Student: The target is a GNAT family acetyltransferase from Bacteroidales, possibly just one domain: METDLKFRPFRSPADPGWDEAWAIYQNSFPQKEIRSLEDHLQALSDPHYTADGIWSDGRLIGILYYWTAPEYVYIEHLAISPDLRGANMGSRVLEAFCRKAGRIVLEIDPPETEIAVRRLRFYERLGFVRNDYHYVHPSFQRPYEPHQLVLMSYPKAMTDEECRSFERFVRDPVLRYSCHGKKE

The starting minibinder is: MTRKEREARELARAIVGLLRLLRERGMSSAELAEMIRASIPYFEKKGLSTEEFRRRARREFGQ

The predicted pose of the binder on its target:
Amino acid sequence: METDLKFRPFRSPADPGWDEAWAIYQNSFPQKEIRSLEDHLQALSDPHYTADGIWSDGRLIGILYYWTAPEYVYIEHLAISPDLRGANMGSRVLEAFCRKAGRIVLEIDPPETEIAVRRLRFYERLGFVRNDYHYVHPSFQRPYEPHQLVLMSYPKAMTDEECRSFERFVRDPVLRYSCHGKKE
Amino acid sequence: MTRKEREARELARAIVGLLRLLRERGMSSAELAEMIRASIPYFEKKGLSTEEFRRRARREFGQ
Repeated sequence: METDLKFRPFRSPADPGWDEAWAIYQNSFPQKEIRSLEDHLQALSDPHYTADGIWSDGRLIGILYYWTAPEYVYIEHLAISPDLRGANMGSRVLEAFCRKAGRIVLEIDPPETEIAVRRLRFYERLGFVRNDYHYVHPSFQRPYEPHQLVLMSYPKAMTDEECRSFERFVRDPVLRYSCHGKKE
Repeated sequence: MTRKEREARELARAIVGLLRLLRERGMSSAELAEMIRASIPYFEKKGLSTEEFRRRARREFGQ
């Protein structure tokens, strides 16, 4: 009856479910907030990066792409298949992953719109805390557009030093696999 | 220092820190100048002074 969620990493485009996961990725986020295919493939070779498919009953139901740092997991992208969004699936996935990871950092849009406020409340209900640190992301693709994001952390707030450390981690290695990582 | 002044200072620090790293990874001077200019509307959108950002950018990058 109730089926456990399984998180299975993608290693290459040949893996089962790749095309479906790529479609979810492209359709769930603004184009500038995702990697190009080339950058995504290069990120897969980084030992800190894991691009999981989320599976239930042999069906791909979403994606969870994250980075592992020494003291936390950074969830970069979490998306559920459009066909399943009305079933509290996002909450179930995140609750399972929180138990596995123990400490999580993620970014959300500032709560300046109704949608952004709902996302803030969603994470707060799951035990995430909003951090009052000024954090800016340059986007993964050109042209450059700085945007401030709010850092959320589970299960407790970050100190200023933890926020600065996270900022450094995003700048290297995370942004290495973006339009900002190419050598001259 | 007012709340808006503190917010403007913190945002300026965050953006300049980001631009410094990108320059270290090979961003050209032309790209840097463009990114500095593209950051100004973001302060204005938030109702924040750009004085601290311009001062930090000039000090850090000569821009």

Where do they meet?

Tutor: Mostly on target loops, including H134, V136, P138, R142, Y144, H147, Q148 and H180, with R171 on a helix. The binder presents its first two helices. Residues numbered above 100 are the target's, and lower ones are the binder's unless I say otherwise. All structures and binding effects here are computed rather than measured.

Student: Which direction does binding move with S39V?

Tutor: Downward, in the prediction. S39, on helix 2, hydrogen-bonds to Y144, and with valine there is no reliable pose. Valine has no hydroxyl and its branching suits helices poorly, so either could contribute.

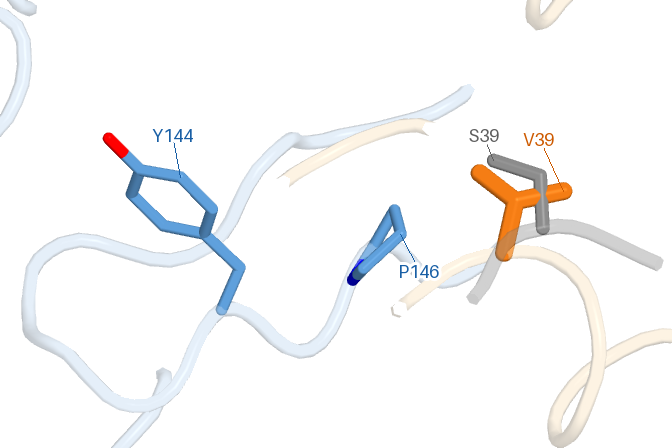
S39V near target Y144 and P146, with the old side chain gray, the new one orange and target residues blue. Here and below, any dashes link polar atoms that lie close in one sampled model; the text goes by what most predictions agree on, which may be fewer bonds.

Student: How would you categorise R25E: affinity-enhancing, reducing or neutral?

Tutor: Strongly enhancing, as modelled, and this design becomes the incumbent, the best so far. R25, on helix 1, forms a salt bridge with D172 but lies against the like-charged R176. Glutamate instead pairs with R171, though it sits near D172. An acid probably suits these target arginines better. Elsewhere, E34 gains contacts with R142 and Y144, while S39 loses its hydrogen bond.

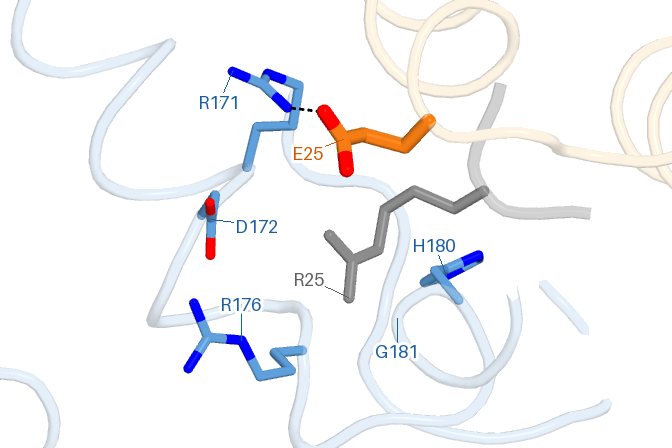
R25E among target R171, D172, R176 and H180.

Student: How does L21V change binding?

Tutor: It is predicted to erode binding sharply. Both side chains rest against R171 from helix 1, but with valine, L18 loses V136 and E34 loses its salt bridge to R142. The shorter side chain may subtly reseat the binder.

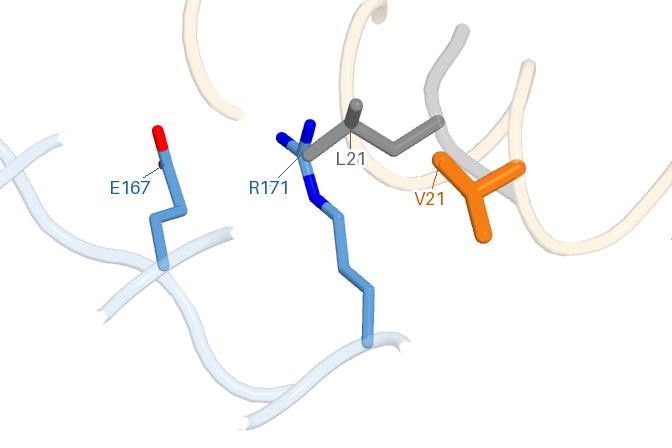
L21V beside target E167 and R171.

Student: I'm worried L21R might wreck binding. Should I be?

Tutor: Yes, binding is predicted to worsen. Arginine still touches R171, but brings a positive charge where leucine was neutral, so repulsion is a plausible cause. E31 also trades its R142 salt bridge for contact with Y144.

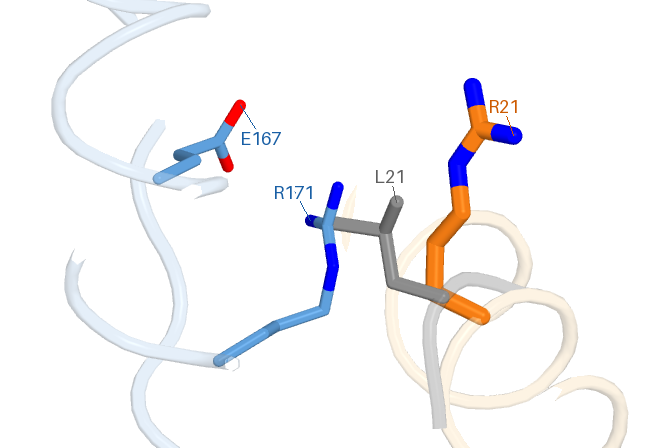
L21R beside target E167 and R171.

Student: If we introduced L18E, should we expect improvement?

Tutor: No, expect a steep decline. L18, on helix 1, nestles against V136 and P138, and the glutamate design finds no dependable pose. Burying a charge against those nonpolar residues is probably costly.

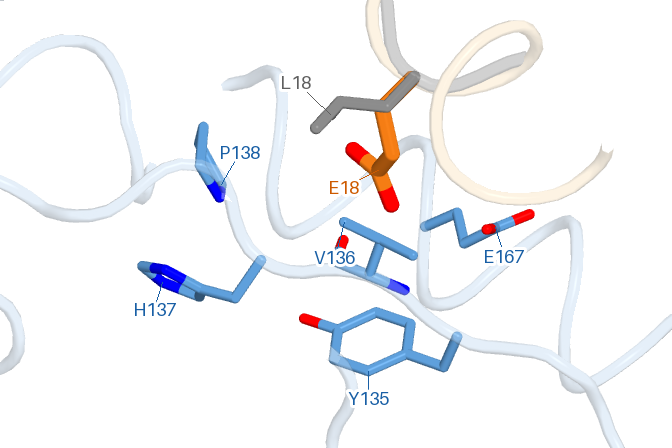
L18E laid onto the earlier design's pose, near target V136, H137 and P138.

Student: True or false: L21V together with F43I makes a weaker binder.

Tutor: False, it is predicted to be stronger, and becomes the incumbent. V21 keeps the R171 contact, and E31 leaves R142 to hydrogen-bond with Y144 and H180. Position 43, on helix 2, has no lasting target contact as either residue. Since L21V alone fares badly, F43I makes the difference alongside valine, perhaps through the binder's internal packing. Its effect alone is unknown.

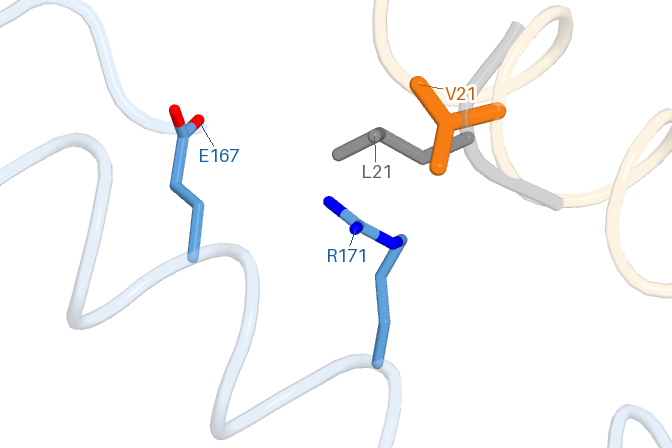
The L21V substitution of this pair, beside target E167 and R171.

Student: Which way does binding go with R9Q?

Tutor: Far downward, by prediction. Neither side chain at this helix 1 position holds a target contact. E31 swings back from Y144 and H180 to R142, but the contacts don't really explain the drop.

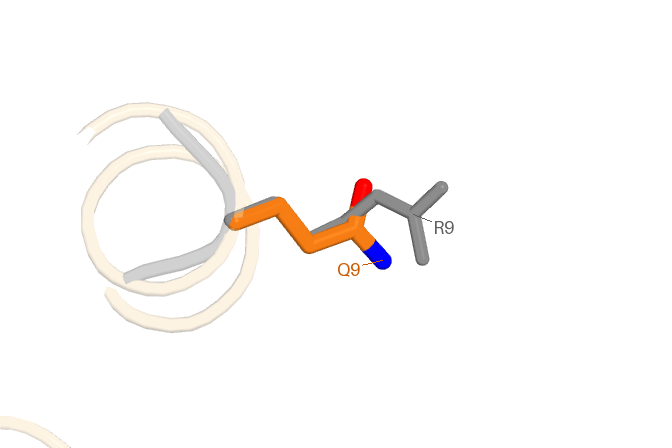
R9Q with the old binder laid onto the new pose and no target residue close enough to draw.

Student: Where would you class L18Y?

Tutor: As severely affinity-reducing in the model. Leucine's fit against V136 and P138 gives way to no trustworthy pose at all. Tyrosine is probably too bulky or too polar for that spot.

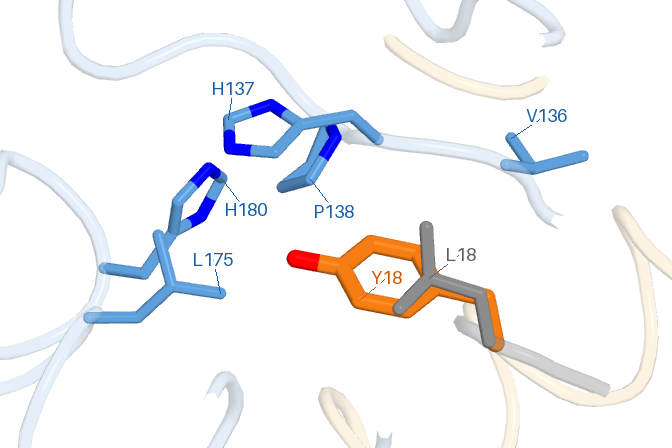
L18Y among target V136, H137, P138, L175 and H180.

Student: Briefly, what does E52V do?

Tutor: It leaves predicted binding about as is, and the incumbent stays. Position 52 is on helix 3, where neither glutamate nor valine engages the target.

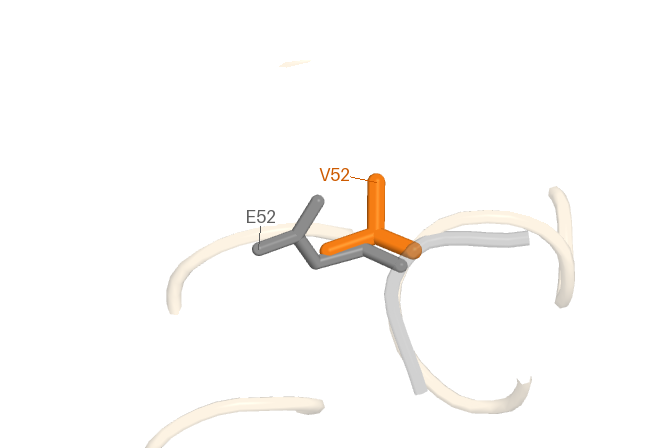
E52V, with no target residue close enough to draw.

Student: Should I worry about L11Y?

Tutor: Yes, predicted binding gets much worse. L11, on helix 1, only grazes V136 and Q148, and with tyrosine no convincing pose emerges. The ring may need more room than that light contact offers.

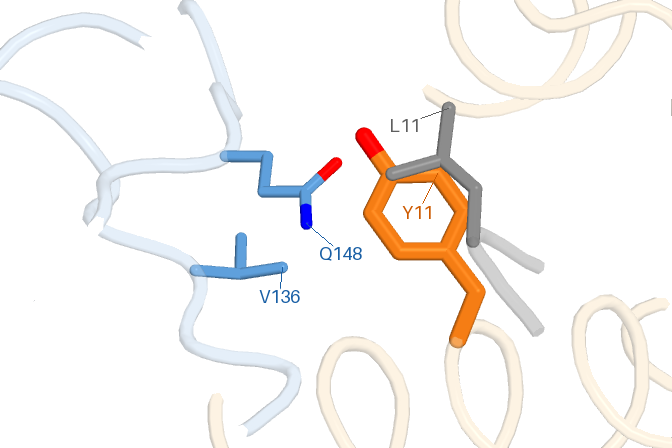
L11Y near target V136 and Q148.

Student: Would P41A improve the binder?

Tutor: Yes, improvement is expected, and this is the new incumbent. Neither residue at 41 holds onto the target, but proline disrupts helical hydrogen bonding, so alanine probably lets helix 2 settle better. Nearby, A38 and Y42 gain contact with P146. E31 swaps its hydrogen bonds for the R142 salt bridge, and L22 loses P138.

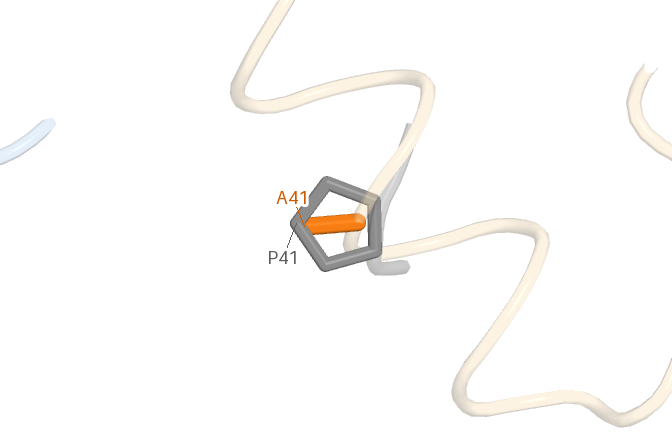
P41A, with no target residue near enough to show.

Student: True or false: E10K with M27L weakens binding.

Tutor: True, it is predicted to become far weaker. Lysine at 10, on helix 1, leans on H134 just as glutamate does. M27, in a loop, brushes Y144 and H180, whereas leucine makes no steady contact. A38 also loses P146. The charge reversal or the loop change could be responsible, and this design can't separate them.

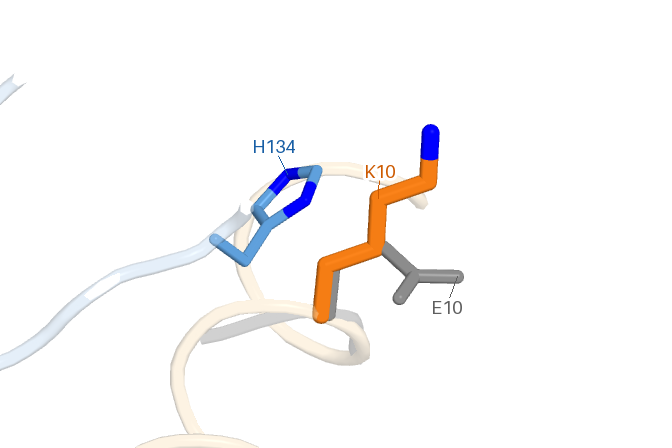
The E10K substitution of this pair, beside target H134.

Student: Which direction does binding take with E25R and M35R?

Tutor: Steeply downward, as computed. In the incumbent, E25 lightly touches R171 and K182, while M35, on helix 2, lies against Y144 and P146. The variant binds in a different pose: R25 hydrogen-bonds to the backbone of target S45, and R35 meets target R11, S12 and D15. Added positive charge probably suits the original arginine-bearing site poorly, and methionine's packing is lost too, but I can't divide the blame.

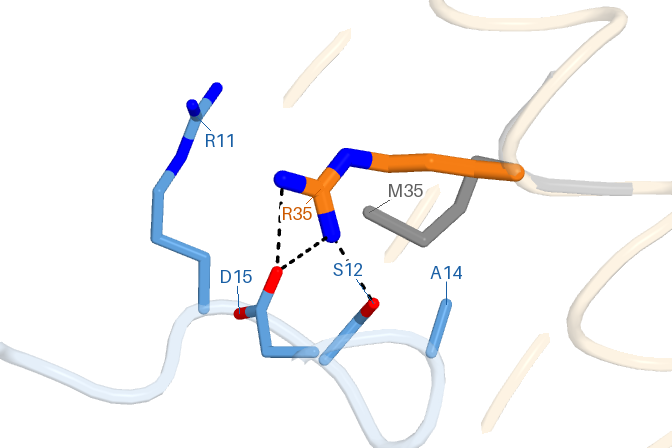
M35R with the old binder laid onto the new pose, near target R11, S12, A14 and D15.

Student: How do you categorise Y42V?

Tutor: Strongly affinity-reducing, by prediction. Y42, on helix 2, covers P146, H147 and Q148 and hydrogen-bonds to the Q148 backbone. Valine touches only E145, and A38 loses P146 as well. Tyrosine's broad ring and hydroxyl appear to anchor the binder on this loop.

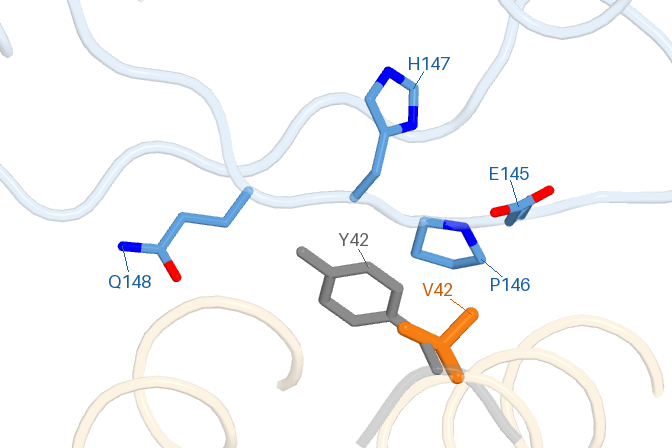
Y42V beside target E145, P146, H147 and Q148.

Student: In short, what do A14L and L18M do together?

Tutor: They leave modelled binding essentially unchanged, so the incumbent stands. On helix 1, leucine at 14 extends alanine's H134 contact to Y135 and V136. Methionine at 18 keeps V136 and P138, plausibly because it is nonpolar and flexible. The extra contact brings no net gain, though opposing effects could be cancelling.

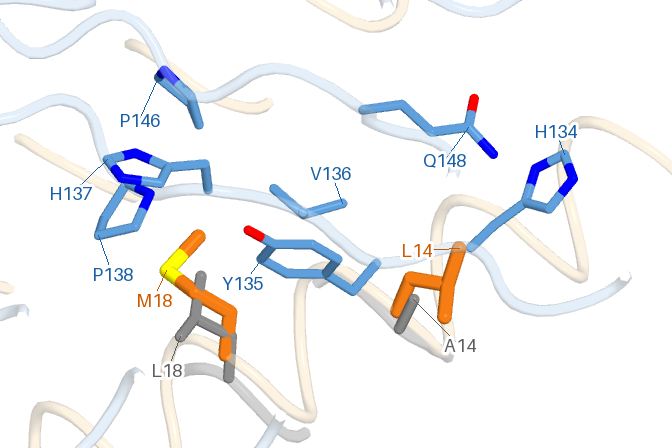
A14L and L18M near target H134, Y135, V136 and P138.

Student: Is V21R with E34R cause for worry?

Tutor: Yes, binding is predicted to worsen greatly. V21 rests on R171, and E34, on helix 2, pairs with R142 and touches Y144. With both substitutions the binder relocates: R21 meets the backbone of target S45 and lies against target P47, while R34 has no stable partner. Each would put an arginine opposite a target arginine, so repulsion at either or both is a reasonable inference.

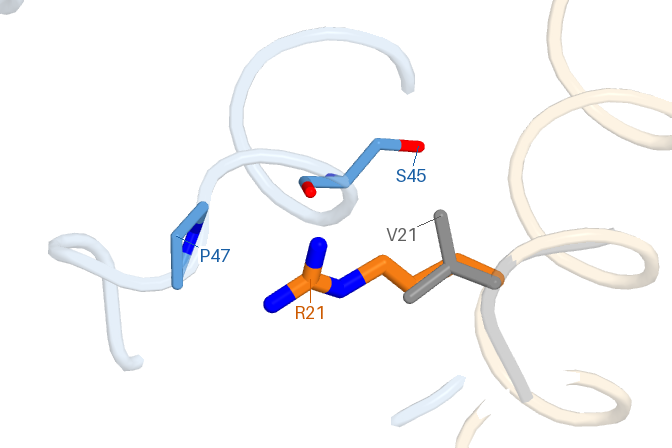
V21R with the old binder laid onto the new pose, near target S45 and P47.

Student: If we introduced L11Y now that the incumbent carries P41A, should we expect improvement?

Tutor: No, expect a large decline. Where leucine skims V136 and Q148, tyrosine presses on both, reaches H134 and hydrogen-bonds to Q148. But the pose shifts, and although R13 gains Y133 and E167, A14 loses H134 and L18 loses V136. The ring seems to make room by displacing helix 1, consistent with its earlier poor showing.

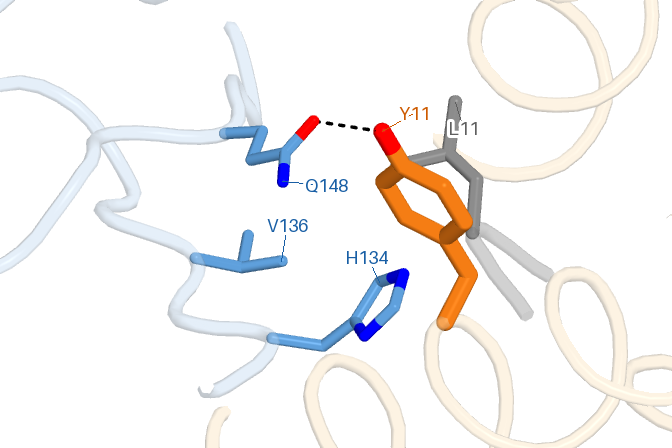
L11Y among target H134, V136 and Q148.

Student: Which design comes out best overall?

Tutor: The one carrying L21V, R25E, P41A and F43I. It is predicted to bind far better than the start, with a confidently modelled interface: MTRKEREARELARAIVGLLRVLREEGMSSAELAEMIRASIAYIEKKGLSTEEFRRRARREFGQ

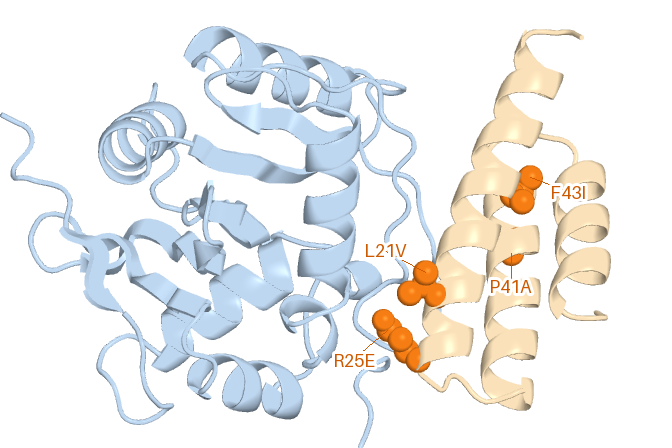
The whole final complex, with the target pale blue, the binder pale orange and side chains that differ from the start as orange spheres.

Student: So what does this target want from a binder?

Tutor: On helix 1, the predictions favor nonpolar side chains such as I15 and L18 against the V136 and P138 patch, with L22 on H180. Position 21 prefers an uncharged residue against R171, with valine favored only alongside I43. On helix 2, M35 and A38 cover Y144 and P146, and Y42 supplies a ring and a hydrogen bond along P146 to Q148.

Around that core, they favor acids facing the target's arginines, with E25 near R171 and E31 and E34 at R142, while K46 pairs with E112. Away from the contacts, they favor alanine over proline at 41 and keeping R9.

They disfavor glutamate or tyrosine at 18, tyrosine at 11, valine at 39 or 42, and added positive charge facing R171 or R142. More contacts alone don't promise better predicted binding, especially when they push the binder out of place.